Engineer: The target is a ubiquitin-like domain-containing protein from Emiliania huxleyi: MADEAKPEVNKINVRVKNQGGEEIHFALKSTTKLSKMMQAYADRQGQPVDSFRFVFDGERLNPDHTVDDAGLEDQDSIDAFQEQVGGHADKERAAPSFGK

The starting nanobody is: QVQLQESGGGLVQPGGSLTLSCAASGYTFSKHAMGWFRQAPGKENEGVAAISPSGGKTTYADSVKGRFTISRDNAKDTVYLRMNSLKPEDTAIYYCASDLENNDDDPIWVYWGQGTQVTVSS

Computed backbone of the complex, before any changes:
């Protein structure tokens, strides 16, 4: 007997806001990888996922982490920033060089 | 553009029944899982029920099992929530939701309706 079709109803609510003040509301499992949310956001925006940077609580979110790993709780907001085209290749000023 | 519109909310006495409907447009409804969520005063939004794209699989929150039934009519692009044996604790704004794409067991709920108020007054 496989009851695996039970869609998860224990979801947390997360909002992703862009620089223009638009918000997209997501309901996710705490174990969902952030890369899945990021891809869903980018798909909704009609743009490649690598054109966005996602920031929570002052730190860039790691796409390999889960919602829970990032410390996201219900009703938290994530800021989405669009990567600057062309000028971004100017390598880090403030960021460490560890590929982050 | 995806639009979800709930209807059927209202005031009902404890022990009563209501059926909520959610009409969908702007996408291929039959390819998306649908869900009902609710937000009670002073509480966080919580999942209530979800149904697979074909209607063959359903899930319910423990607090509503045996009292609520989710169903869908893919010919009418509509999902329903039949609520029986209503309690004051069921008072909330009820939201229809849809996943972004295809059925898998980890839907990401990203399309939302405007909500319909259900009030169970004692």
């Amino acid at each position: 007997m496989a009851d695996e079709a039970k869609p998860e109803v224990n979801k947390i609510n997360v909002r992703v806001k862009n620089q223009g003040g638009e918000e997209i509301h997501f309901a996710l499992k705490s174990t969902t990888k952030l890369s899945k949310m990021m891809q869903a956001y980018a798909d909704r925006q009609g743009q490649p996922v690598d054109s966005f940077r996602f920031v929570f609580d002052g730190e860039r979110l790691n796409p390999d982490h889960t919602v829970d790993d990032a410390g996201l709780e219900d009703q938290d907001s994530i800021d989405a920033f669009q990567e600057q085209v062309g000028g971004h290749a100017d390598k880090e000023r403030a960021a460490p060089s560890f590929g982050k | 553009q995806v639009q979800l519109q709930e209807s059927g909310g209202g005031l009902v006495q404890p022990g009563g029944s209501l059926t909520l409907s959610c009409a969908a447009s702007g996408y291929t409804f039959s390819k998306h899982a649908m869900g009902w969520f609710r937000q009670a005063p002073g509480k966080e939004n919580e999942g209530v029920a979800a149904i697979s794209p074909s209607g063959g699989k359903t899930t319910y929150a423990d607090s509503v099992k045996g009292r609520f039934t989710i169903s869908r009519d893919n010919a009418k692009d509509t999902v329903y929530l039949r609520m029986n044996s209503l309690k004051p604790e069921d008072t909330a704004i009820y939201y229809c939701a849809s996943d972004l794409e295809n059925n898998d067991d980890d839907p990401i709920w990203v399309y939302w309706g405007q909500g319909t108020q259900v009030t169970v007054s004692s």

How does it sit?

Analyst: Every structure and effect here is a prediction, with no binding measurements behind it. Numbering each chain sequentially, the binder's CDR3 runs along the target's strand at Phe26 and Ala27 and reaches Lys36 and Arg44 on a helix. CDR2 meets the target's N-terminal stretch, while framework residues touch its Asn13, His25 and Ala27. Each trial mutates the baseline, our best design so far.

Engineer: In the binder's CDR3, Tyr111 rests against the target's Arg44. Would Y111W be a gain or a loss for binding?

Analyst: Neither, as predicted, so the baseline stays. Tryptophan also lies against Arg44, and either ring probably suits arginine's flat, charged end.

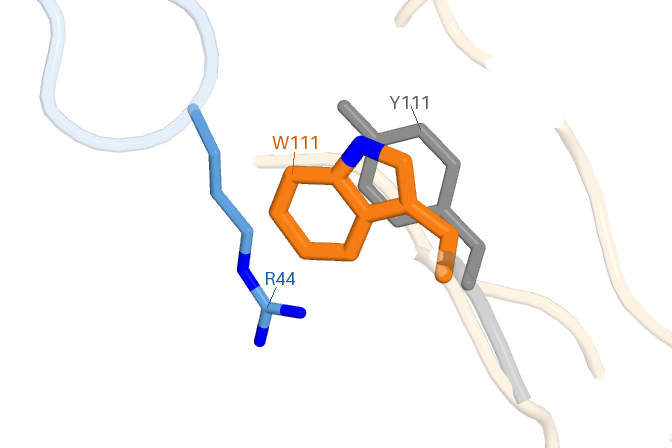
Y111W beside target Arg44, with the old side chain gray, the new one orange and target residues blue. The close-ups each come from a single predicted structure, whose polar contacts are dashed; the discussion ignores those that don't recur across predictions.

Engineer: Ala50 in CDR2 sits against the target's Pro7. Does A50K weaken the interaction?

Analyst: Yes, the predicted weakening is large. The variant cannot be placed reliably, perhaps because a long, charged side chain doesn't fit beside Pro7.

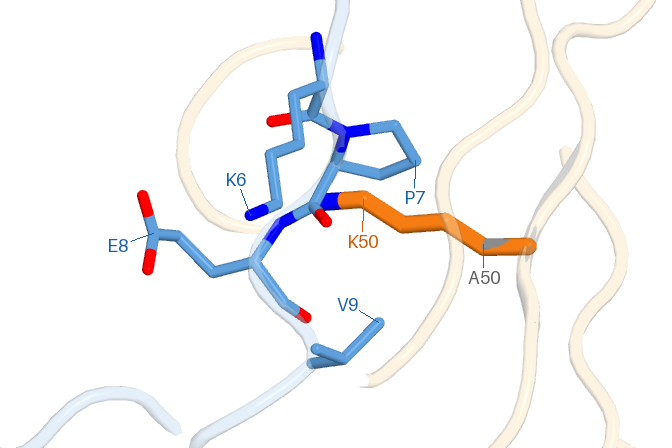
A50K laid onto the earlier pose, near target Lys6, Pro7, Glu8 and Val9.

Engineer: Asp104 in CDR3 forms a salt bridge with the target's Lys36. With D104W, should we expect improvement?

Analyst: No, expect a steep decline, with no dependable binding arrangement. Losing the charge pair and adding bulk could both contribute.

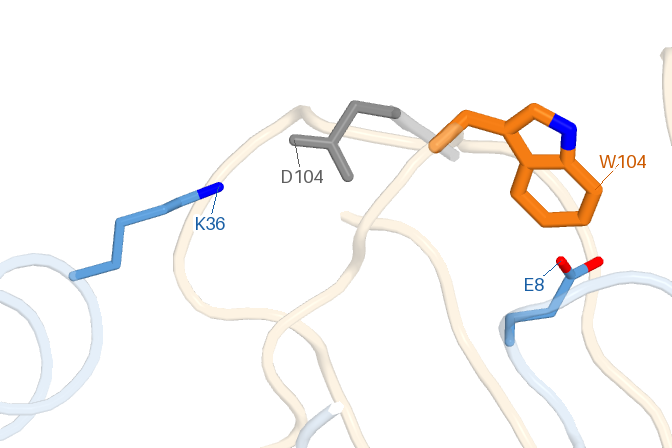
D104W with target Glu8 and Lys36.

Engineer: Its neighbor Asp105 only grazes the target's Pro7 and Glu8. Does D105F weaken or strengthen the association?

Analyst: It greatly weakens the predicted association and leaves the pose uncertain. Such faint contacts don't explain that; the aspartate may help shape the loop.

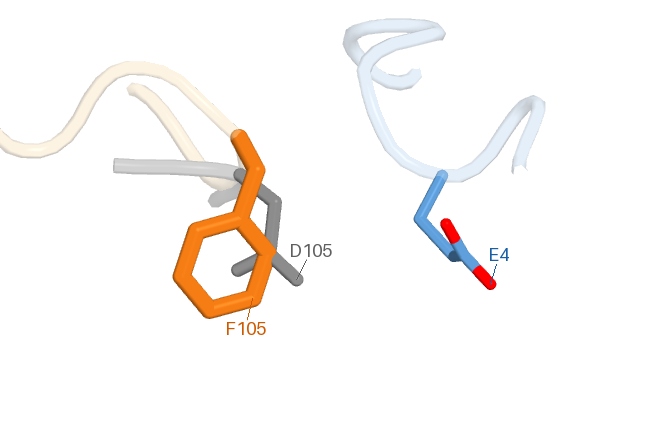
D105F laid onto the earlier pose, near target Glu4.

Engineer: Trp109 in CDR3 presses on the target's Lys11 and Ala27, and hydrogen-bonds to Ala27 backbone to backbone. Is W109G a gain or a loss?

Analyst: A large predicted loss, with no trustworthy pose. Glycine removes the ring and probably loosens the backbone that pairs with the target's strand.

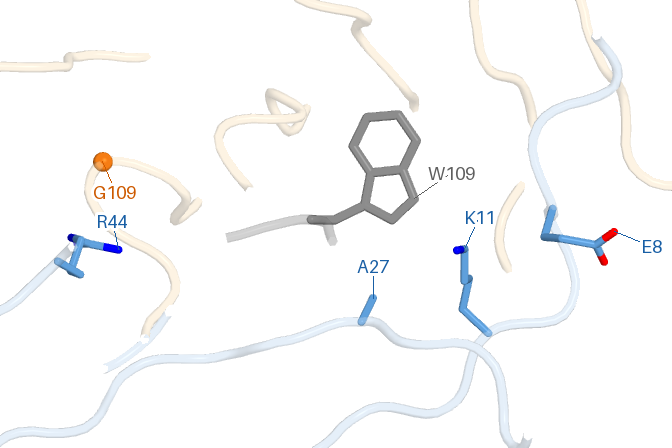
W109G laid onto the earlier pose, with target Glu8, Lys11, Ala27 and Arg44.

Engineer: Pro107 in CDR3 makes a backbone hydrogen bond to the target's Lys11. Does P107Y weaken the interaction?

Analyst: No, the modelled interaction tightens, and this becomes the baseline. Tyr107 keeps that bond, lies against the target's Ala5 and Pro7, and hydrogen-bonds to Ala5's backbone. The binder's Asn102 gains a hydrogen bond to target Lys36, and its Asp105 meets Ala5. Meanwhile its Asp106 loses salt bridges to Lys11 and Lys36, and its Ile108 leaves Phe26. A better hold on the N-terminal stretch seems to outweigh those losses.

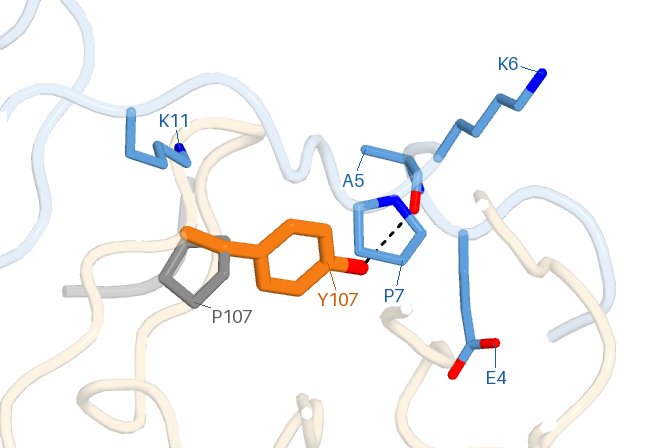
P107Y with target Ala5, Pro7 and Lys11.

Engineer: In this baseline, Pro53 in CDR2 touches the target's Glu4. Should we expect P53Y to improve the binder?

Analyst: No, expect a decline. Tyrosine still touches Glu4, and the binder's Gly56 and Asp105 add backbone hydrogen bonds to target Glu4 and Lys29, respectively. The contacts don't explain the drop; proline's rigidity may support the loop.

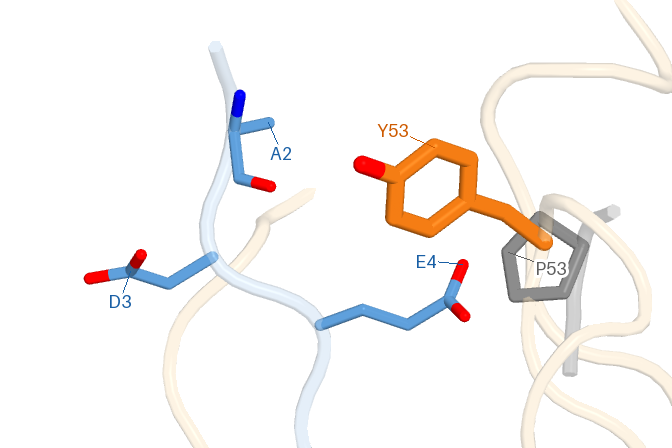
P53Y beside target Ala2, Asp3 and Glu4.

Engineer: Ile108 in CDR3 nestles against the target's Leu28 and Lys36. Does I108L weaken or strengthen the association?

Analyst: Neither, by prediction, so isoleucine stays. Leucine keeps both contacts and reaches the target's Phe26. This largely hydrophobic patch appears to accept either shape.

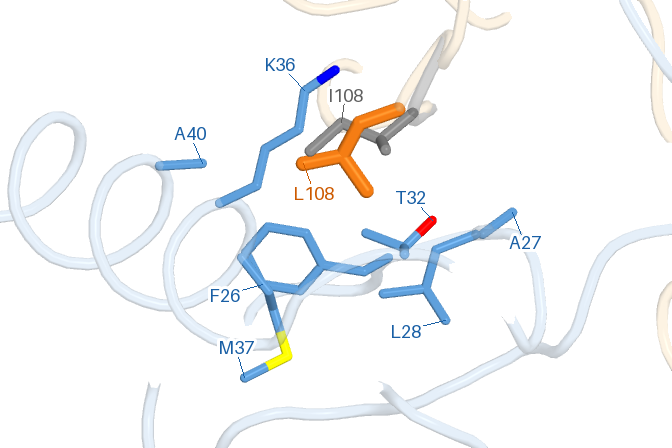
I108L with target Phe26, Leu28 and Lys36.

Engineer: Ser54 in CDR2 hydrogen-bonds to the target's Glu4 through side chain and backbone. Would S54Y be a gain or a loss?

Analyst: Neither in the modelled binding. Tyrosine keeps the backbone bond and trades the other for packing. The binder's Gly56 and Lys57 gain contacts with Glu4 while its Pro53 loses one, so the exchanges may cancel.

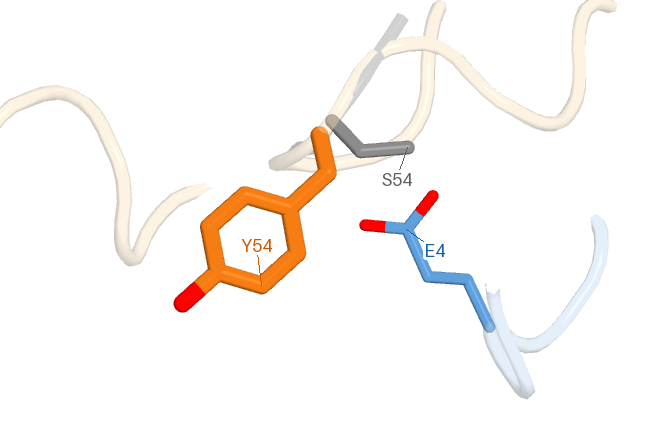
S54Y beside target Glu4.

Engineer: Lys57 in CDR2 hydrogen-bonds to the backbone of target Glu4 and leans on Lys6. Does K57N weaken the interaction?

Analyst: No, the predicted interaction is essentially unaffected. Asparagine makes the same contacts, suggesting that the positive charge is dispensable.

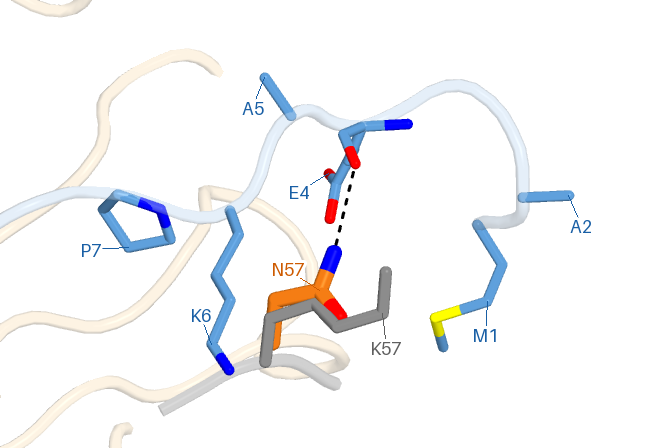
K57N with target Glu4, Ala5 and Lys6.

Engineer: Back to the binder's Ala50, against target Pro7. If we introduced A50D, should we expect improvement?

Analyst: No, expect a decline. Aspartate leaves Pro7 and only brushes the target's Val9 and Lys11. The binder's Ser52 and Pro53 lose target Glu4, though its Ile108 regains Phe26. With both charges faring worse, this spot likely prefers something small and nonpolar.

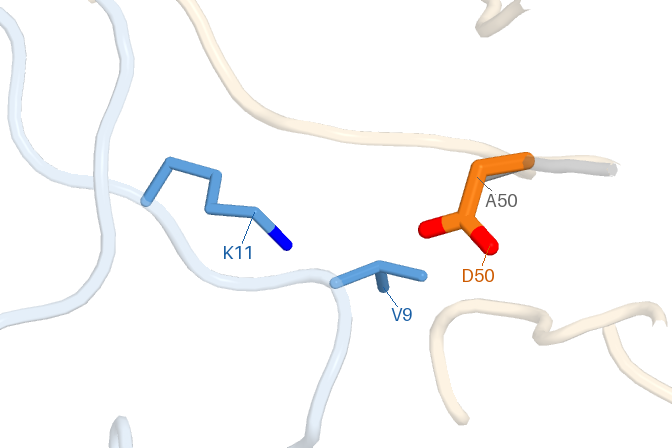
A50D near target Val9 and Lys11, with the old binder laid onto the new pose.

Engineer: The binder's Trp109 still lies on target Lys11 and Ala27, with its backbone bond to Ala27. Does W109T weaken or strengthen the association?

Analyst: It sharply weakens the predicted association, and no convincing pose emerges. Threonine generally suits strands, so glycine's flexibility probably wasn't the whole problem earlier. Both lack the ring.

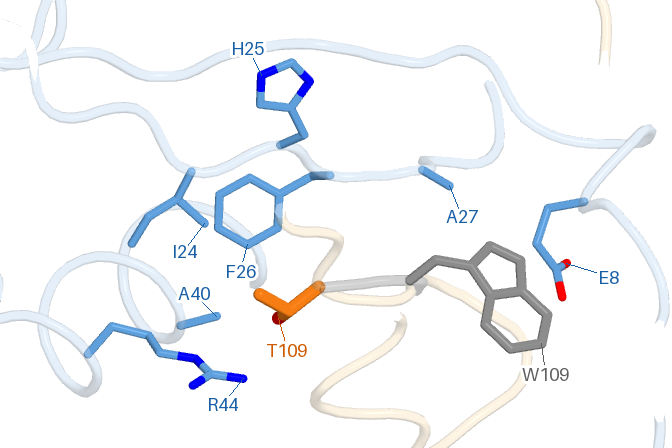
W109T with target residues including Glu8, Phe26 and Ala27.

Engineer: Ile51 in CDR2 has only a glancing contact with the target's Pro7. Is I51V a gain or a loss?

Analyst: Neither is predicted. Valine is just as marginal there, so trimming one carbon probably changes little.

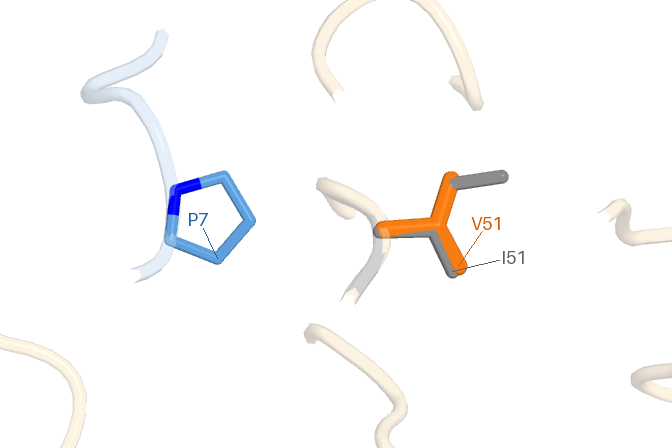
I51V near target Pro7, with the old binder laid onto the new pose.

Engineer: Thr58 in CDR2 just skims the target's Lys6. Does T58Y weaken the interaction?

Analyst: No, the computed interaction hardly changes. Tyrosine skims Lys6 and Pro7, and the binder's framework Phe37 picks up target Lys11. The ring seems too peripheral to help.

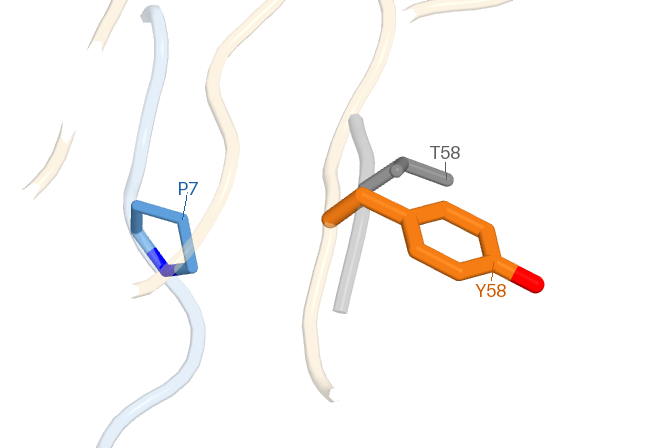
T58Y near target Pro7.

Engineer: The binder's Tyr107 covers target Ala5 and Pro7 and hydrogen-bonds to Ala5 and Lys11. With Y107F, should we expect improvement?

Analyst: No, expect no meaningful change, so tyrosine stays. Phenylalanine keeps the packing and the backbone bond to Lys11, but loses the bond to Ala5. Elsewhere, the binder's Ile108 regains target Phe26, while its Pro53 loses Glu4 and its Asn102 loses Lys36. The ring, more than the hydroxyl, probably explains the earlier gain.

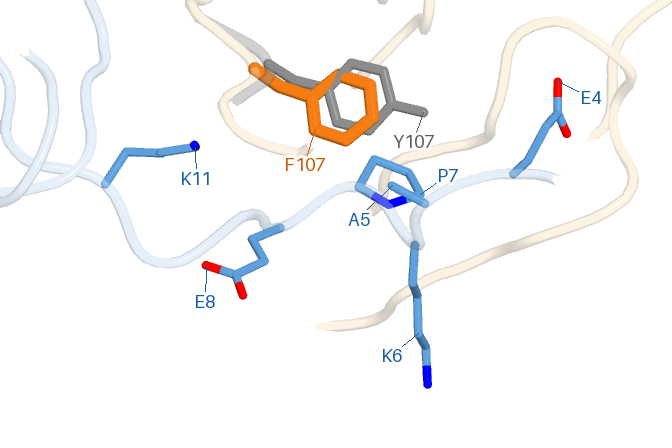
Y107F with target Ala5, Pro7 and Lys11.

Engineer: Take the binder's Trp109 again, against target Lys11 and Ala27. Does W109F weaken or strengthen the association?

Analyst: It strengthens the predicted association and becomes the baseline. Phenylalanine keeps both contacts and the backbone bond to Ala27, while the binder's Asn102 loses its bond to target Lys36. The contacts don't account for the gain, though a smaller ring may fit more comfortably.

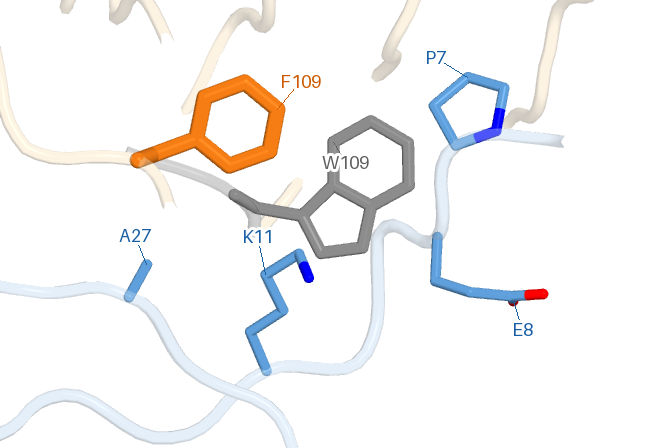
W109F with target Pro7, Glu8, Lys11 and Ala27.

Engineer: Which design comes out best?

Analyst: The one carrying P107Y and W109F, predicted to bind far better than the start, with a confidently modelled interface: QVQLQESGGGLVQPGGSLTLSCAASGYTFSKHAMGWFRQAPGKENEGVAAISPSGGKTTYADSVKGRFTISRDNAKDTVYLRMNSLKPEDTAIYYCASDLENNDDDYIFVYWGQGTQVTVSS

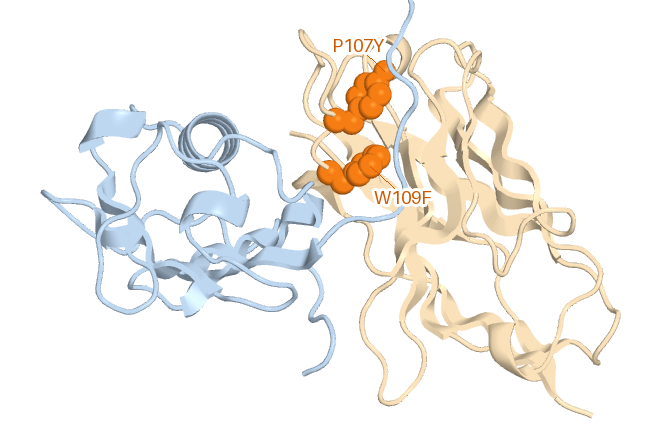
The final complex, with the target pale blue, the binder pale orange and the side chains from P107Y and W109F as orange spheres.

Engineer: So what does this target want from a binder?

Analyst: The predictions favor aromatic rings at two CDR3 positions: tyrosine or phenylalanine at 107, against the target's Ala5 and Pro7, and phenylalanine at 109, against its Lys11 and Ala27. Binder position 108 takes isoleucine or leucine beside target Leu28, and 111 takes tyrosine or tryptophan beside Arg44. They also favor keeping the binder's Asp104 paired with target Lys36, along with its Asp105, Ala50 and Pro53. The swaps tried at 51, 54, 57 and 58 offer little. Avoid charge at 50, glycine or threonine at 109, and bulky rings at 53, 104 or 105.